Client: My target is a carrier domain-containing protein from Oxalobacteraceae, possibly just one domain of it: MSDFNNRAALEQKIADILRKLLMIEDDIVLDVKADLVGQIGLDSIEAFDAVATLHEILGESIPTTFNPKASNSIDLLSTYIFQQFGDTGVGKILAVDIDELNMADADDSL

My starting nanobody, numbered sequentially along the chain, is: QVQLVESGGGLVQAGGSLRLSCAASGSFSGFFAVGWYRQAPGKERELVAAIRFFLDEVYYADSVKGRFTISRDNAKNTVYLQMNSLKPEDTAVYYCAAFRNLRGLGYWGQGTQVTVSS

The two are predicted to dock like this:
């Protein structure tokens, strides 16, 4: 109950991280419960990068027991973050500055 | 403009090993990851293993976990796939791809054939 506002904020933050990683236009709405493969064509390398980025923000390695199905939706990723890392981990994700995410070197050709 | 050349494929008996190499013509600077993909005849291409260059995070498909190891040598601008305990179902053309951004086209090699005989 006390985490409901944090759940919604986490879902939105994960959506914003995905938008940055995948260069998704701001006017495309991401449904937190919908399958990311169906919704935005998320493929395996993209799912891996998203999971790795979340763990980088958390300062944690991806566990060897990580279930890849947790990356099927923003809702499932949010559940995973809460279950695995609790309020502390959620706070780290919420605090991230999207503009400082480094997916590649600052590209002088872009 | 990077060019990728795969090598190390060949014919091997089941239970054997091969090491694939993906050599870049320049540096991997500006790329966030390299993936090894495979495609068997009549099947869709699948991601088999990937390495993300920040912190060297790795991914393996369930079908290869414990048998394949991805690694890199930055000095040689090369990414490796060590394939152990090979099975006939590992038979495919193996491709490396380097990714600069997630929605852009990856830079792909020409592929190297791996054939595992029983």

What is the site like?

Consultant: It is mostly helical. On the target, hydrophobic L21, L22, M23, I45 and F48 lie among acidic E46, D49, E56 and D105. Every structure and binding outcome here is predicted, not measured. The starting nanobody, our initial reference, has no reliable pose on the target.

Client: Is Y59→P, in the binder's CDR2, a predicted improvement or a regression?

Consultant: A regression. Neither design docks convincingly. Proline removes an aromatic ring and a backbone hydrogen-bond donor, which may unsettle the strand.

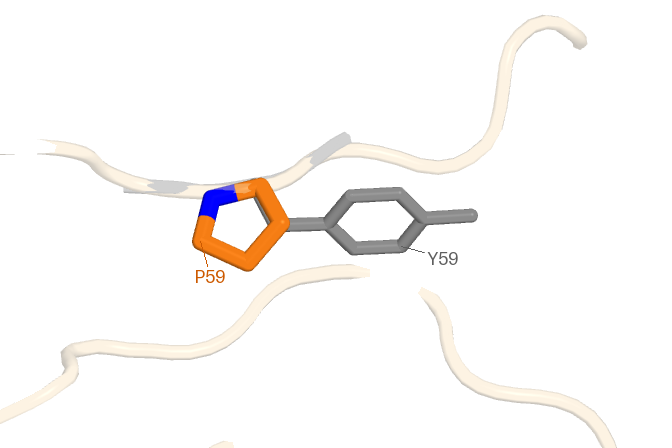
Y59→P, with the old binder overlaid on the new pose and no target residue near enough to draw; close-ups show old side chains gray, new ones orange and target residues blue. Dashes in these pictures mark polar contacts in a single prediction; some don't hold up in repeat predictions, and the text doesn't count them.

Client: Would G30→F, in CDR1, bind better or worse?

Consultant: Worse, by prediction. A large ring replaces a flexible glycine, but the placement stays uncertain, so no contact explains the loss.

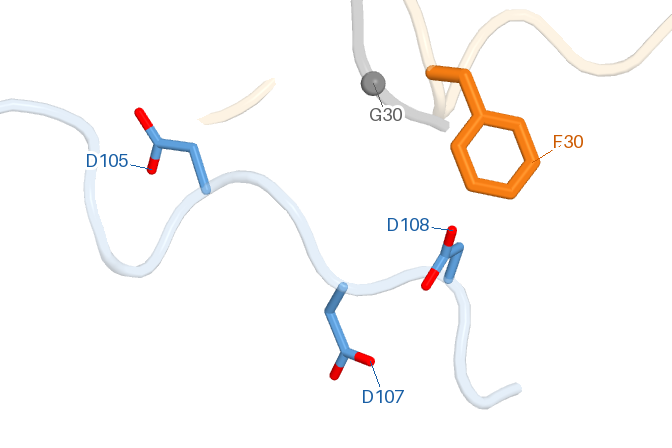
G30→F with target D105, D107 and D108.

Client: Is it correct that the mutant with S29→M in CDR1, plus L55→P and E57→V in CDR2, outperforms the reference?

Consultant: No, predicted binding is on par. Shedding a negative charge and adding hydrophobic surface yields no settled pose, and the reference stays.

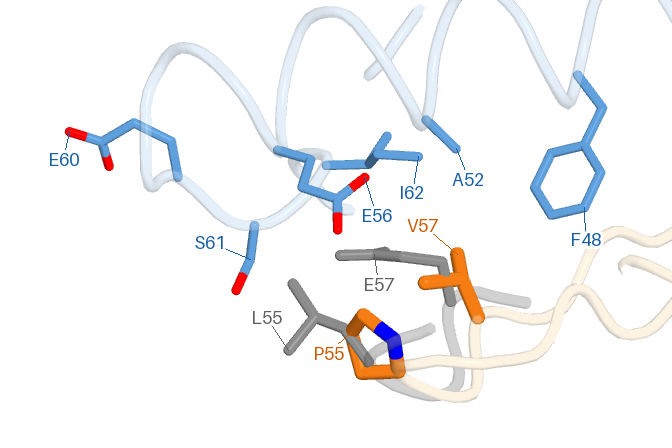
E57→V and L55→P with target F48, A52, E56 and I62.

Client: I am deciding what to keep. Should Y59→D bind worse?

Consultant: Yes, it is predicted to. Another acid could be unwelcome near an acidic target, though without a dependable pose that is conjecture.

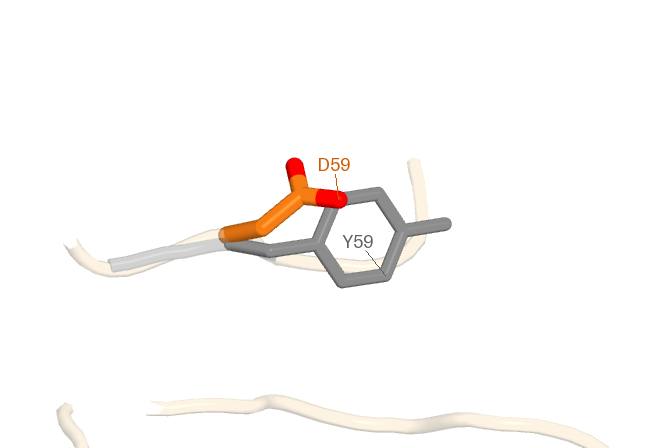
Y59→D, with the old binder overlaid on the new pose and no target residue in range.

Client: What does R103→A, in CDR3, do to affinity?

Consultant: It lowers predicted affinity. The loop gives up a long, positive side chain that may help attract the target, although neither design has a clear placement.

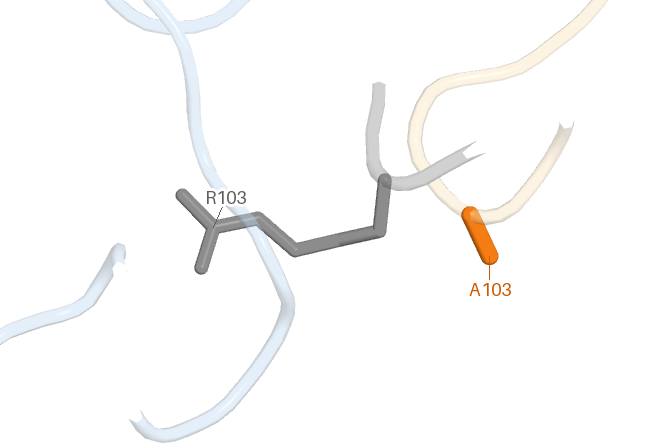
R103→A, with the old binder overlaid on the new pose and no target residue nearby.

Client: Is I51→L, in CDR2, an improvement or a regression?

Consultant: A predicted regression. The docking remains unresolved. This position usually faces a nanobody's core, where even moving a branch can disturb packing.

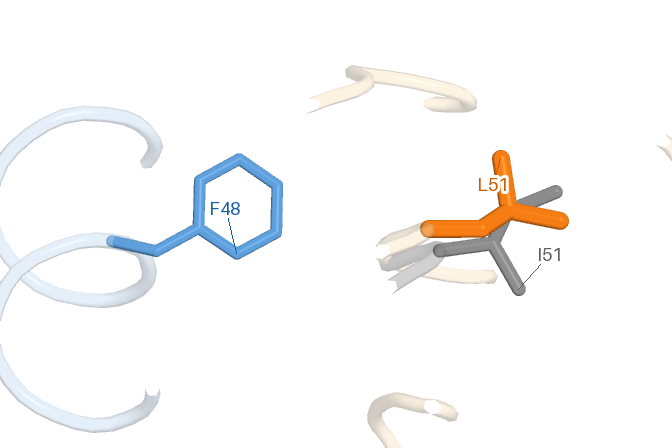
I51→L with target F48.

Client: Would I51→V bind better or worse?

Consultant: Worse in the model, again without a trustworthy pose. Valine keeps the branching but is a carbon smaller, so isoleucine's exact shape may matter.

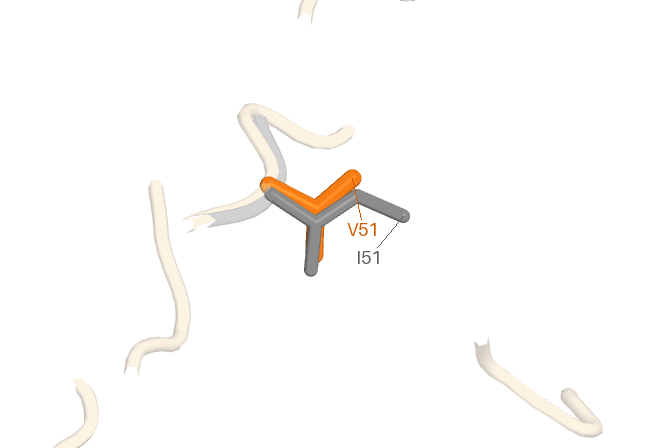
I51→V, with the old binder overlaid on the new pose and no target residue close by.

Client: Does Y59→A outperform the reference?

Consultant: No, it is expected to underperform. There are no firm contacts to compare, but proline, aspartate and alanine all lose here, suggesting that the tyrosine itself is useful.

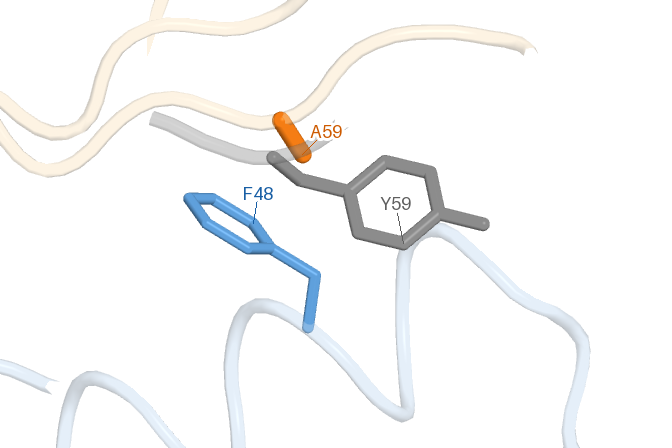
Y59→A with target F48.

Client: Should I expect weaker binding from R52→M and Y59→D in CDR2, combined with R103→Y in CDR3?

Consultant: Yes, that is the prediction. The mutant, still without a defined pose, drops two positive charges and adds a negative one. Y59→D loses on its own, so the arginines' share is unclear.

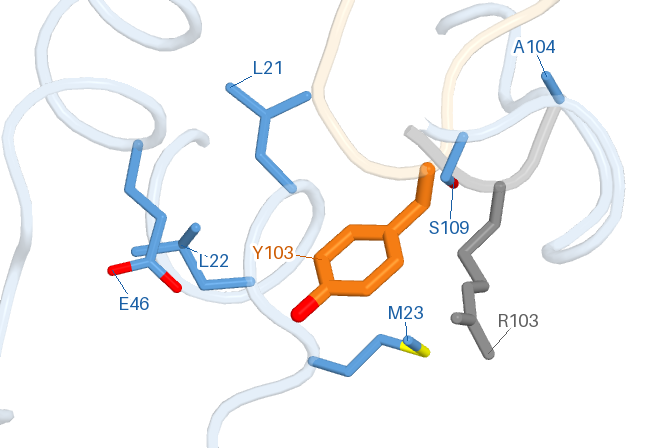
R103→Y, with the old binder overlaid on the new pose, near target L21, L22, M23 and E46.

Client: What does R103→I do to affinity?

Consultant: It lowers computed affinity, and the pose stays undetermined. Hydrophobic bulk serves as no substitute, so perhaps both this mutant and the alanine one miss arginine's charge.

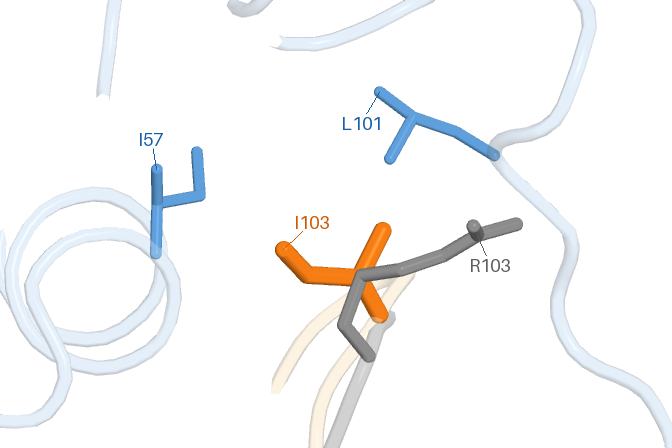
R103→I, with the old binder overlaid on the new pose, near target I57 and L101.

Client: Is L102→R, in CDR3, an improvement or a regression?

Consultant: A predicted improvement, and it becomes the reference. With leucine there is no credible pose; now the binder docks, with its R102 resting against target L21 and D49 and forming a salt bridge to D49. Arginine probably suits this spot because its stem can pack while its tip pairs with the acid.

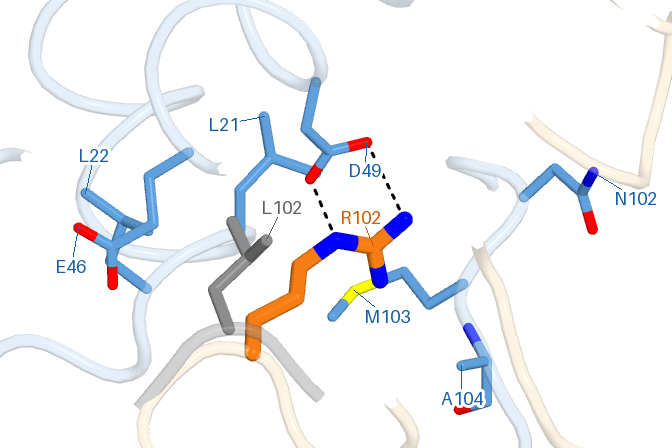
L102→R with target L21, L22, E46 and D49.

Client: Would E57→R in CDR2, with F99→I and R102→K in CDR3, bind better or worse?

Consultant: Far worse, by prediction. In the reference, binder E57 lies against target F48 and A52, binder F99 against target I45, and binder R102 pairs with target D49. The mutant loses its defined pose despite a more positive net charge. No single mutation can take the blame.

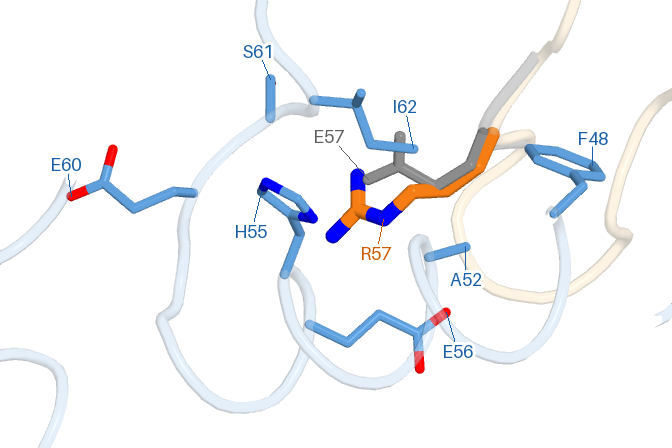
E57→R, with the mutant overlaid on the earlier pose, near target F48, A52 and E56.

Client: Does the mutant with G30→Y and A33→F in CDR1, plus Y59→F, outperform the reference?

Consultant: No, its predicted binding is far weaker. Binder G30 grazes target A104 and D105, binder A33 grazes target I45, and binder Y59 leans on target F48. After the mutations, no reliable pose remains. Two new rings may crowd the interface, though the lost hydroxyl could also matter.

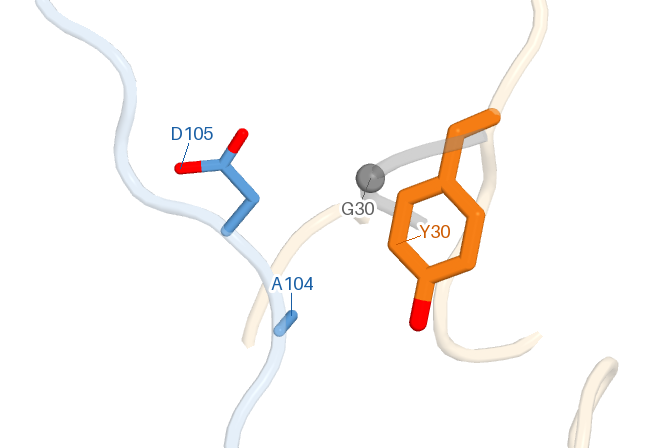
G30→Y, with the mutant overlaid on the earlier pose, near target A104 and D105.

Client: Should I expect N101→R, in CDR3, to bind worse?

Consultant: No, it is predicted to bind far better, and it is the new reference. The asparagine only brushes target M23 and A106. The arginine forms a salt bridge with target D49, packs against target M103 and hydrogen-bonds to the backbone of target A104.

CDR1 engages too: binder S29 and the G30 backbone hydrogen-bond to target D107, and binder F31 makes a backbone hydrogen bond with target A106. These gains apparently outweigh the packing lost between binder L47 and target I45, and between binder L55 and target E56.

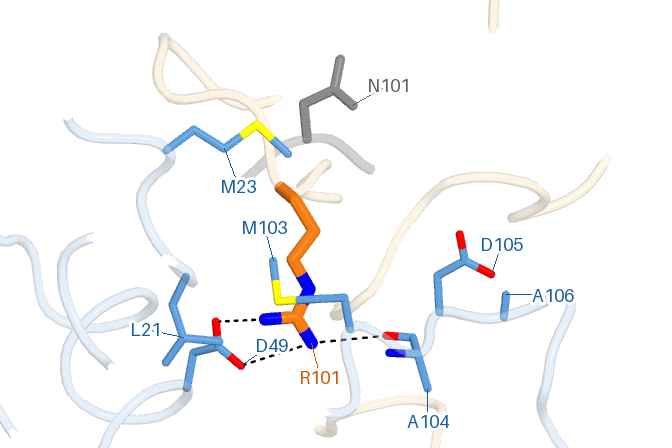
N101→R with target D49, M103 and A104.

Client: What do S29→G, with F53→L and Y59→L in CDR2, do to affinity?

Consultant: They lower predicted affinity. Binder position 29 trades its hydrogen bond to target D107 for a glancing touch on D108, and position 53 leaves target A106. Binder L59 keeps target F48 and adds F66.

Elsewhere, binder L55 regains target E56 and binder E57 picks up target I62, but binder G30 loses its bond to target D107 and binder R52 stops packing on target D49. The losses seem to dominate, though I cannot separate the mutations.

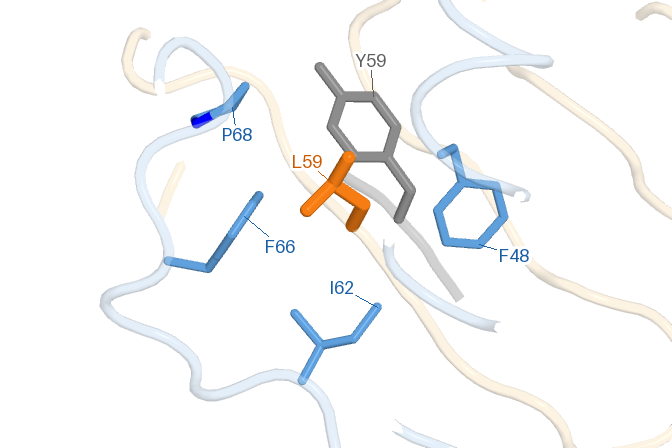
Y59→L with target F48, I62, F66 and P68.

Client: Taken together, are G30→R, F54→K and G104→R, one in each CDR, an improvement or a regression?

Consultant: A predicted improvement, so all three carry forward. Binder F54 packs against target E56, N102 and A104; lysine keeps only E56 but adds a salt bridge to it. Binder position 104 goes from no lasting contact to a salt bridge with target E46 and hydrogen bonds to the backbone of target I40 and G41.

Binder R101 also gains target D105. Meanwhile, position 30 loses its bond to target D107, and binder F31, F32 and A33 each give up a contact. The new charge pairs plausibly drive the gain, but none is tested alone.

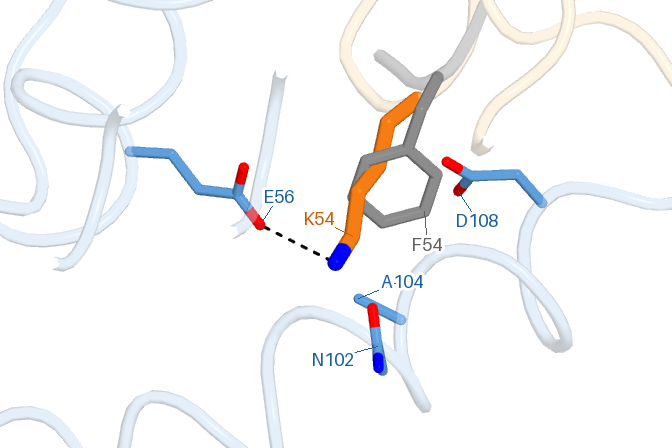
F54→K with target E56, N102, A104 and D108.

Client: Would E57→N bind better or worse?

Consultant: Far worse, the model says. Binder E57 packs on target F48 and A52, close to the like charge of target E56. Asparagine keeps that packing and removes the apparent repulsion, and binder L55 gains target E56. These contacts do not explain the drop. Possibly the glutamate helps position the binder's nearby basic residues.

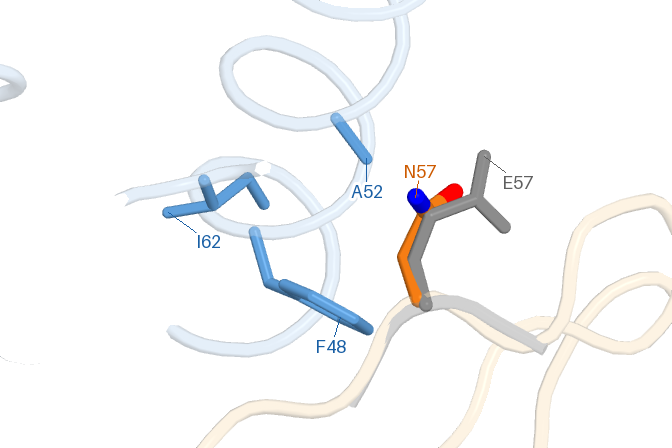
E57→N with target F48, A52 and I62.

Client: Does E57→N, with V58→I beside it and G106→H in CDR3, outperform the reference?

Consultant: No, it is predicted to underperform. Binder position 57 still meets target F48 and A52, and 58 skims F48 with either side chain. H106 just reaches target E46, where glycine has no steady contact. The pose shifts, adding packing from binder A33, R52 and K54 to target I45, D49 and N102, respectively. E57→N is the likely liability, given its result alone.

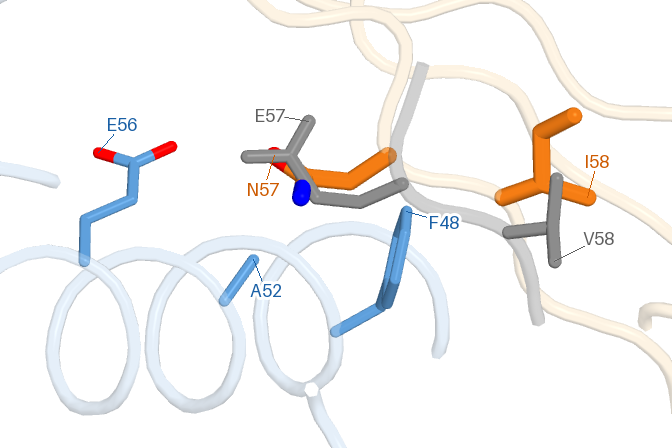
E57→N and V58→I with target F48, A52 and E56.

Client: Which design is best overall?

Consultant: The one carrying G30→R, F54→K, N101→R, L102→R and G104→R. It has a confidently modelled interface and is predicted to bind far better than the start: QVQLVESGGGLVQAGGSLRLSCAASGSFSRFFAVGWYRQAPGKERELVAAIRFKLDEVYYADSVKGRFTISRDNAKNTVYLQMNSLKPEDTAVYYCAAFRRRRRLGYWGQGTQVTVSS

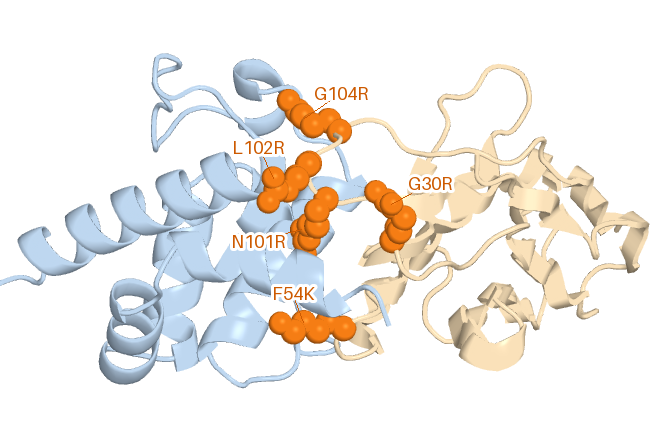
The final complex, with the target pale blue, the binder pale orange and side chains that differ from the start as orange spheres.

Client: What does this target want from a binder?

Consultant: The predictions favor long, basic side chains placed at its acids. Binder R101 and R52 pair with target D49, R52 and K54 with target E56, and R104 with target E46. Binder R102, which first pairs with D49, ends up against target M23. Binder R52 also hydrogen-bonds to target T53, and framework K65 to the backbone of target T64.

They also favor covering the hydrophobic patch: binder F99 and L47 on target I45, and binder A50, R52, E57 and Y59 on target F48. Keep binder E57 despite its charge, and keep I51 and R103, whose replacements fare worse in the starting background. The predictions disfavor proline, aspartate or alanine at binder position 59, and mutants with an aromatic ring at 30. Extra positive charge is no guarantee; it appears to help most where it can reach a particular acid.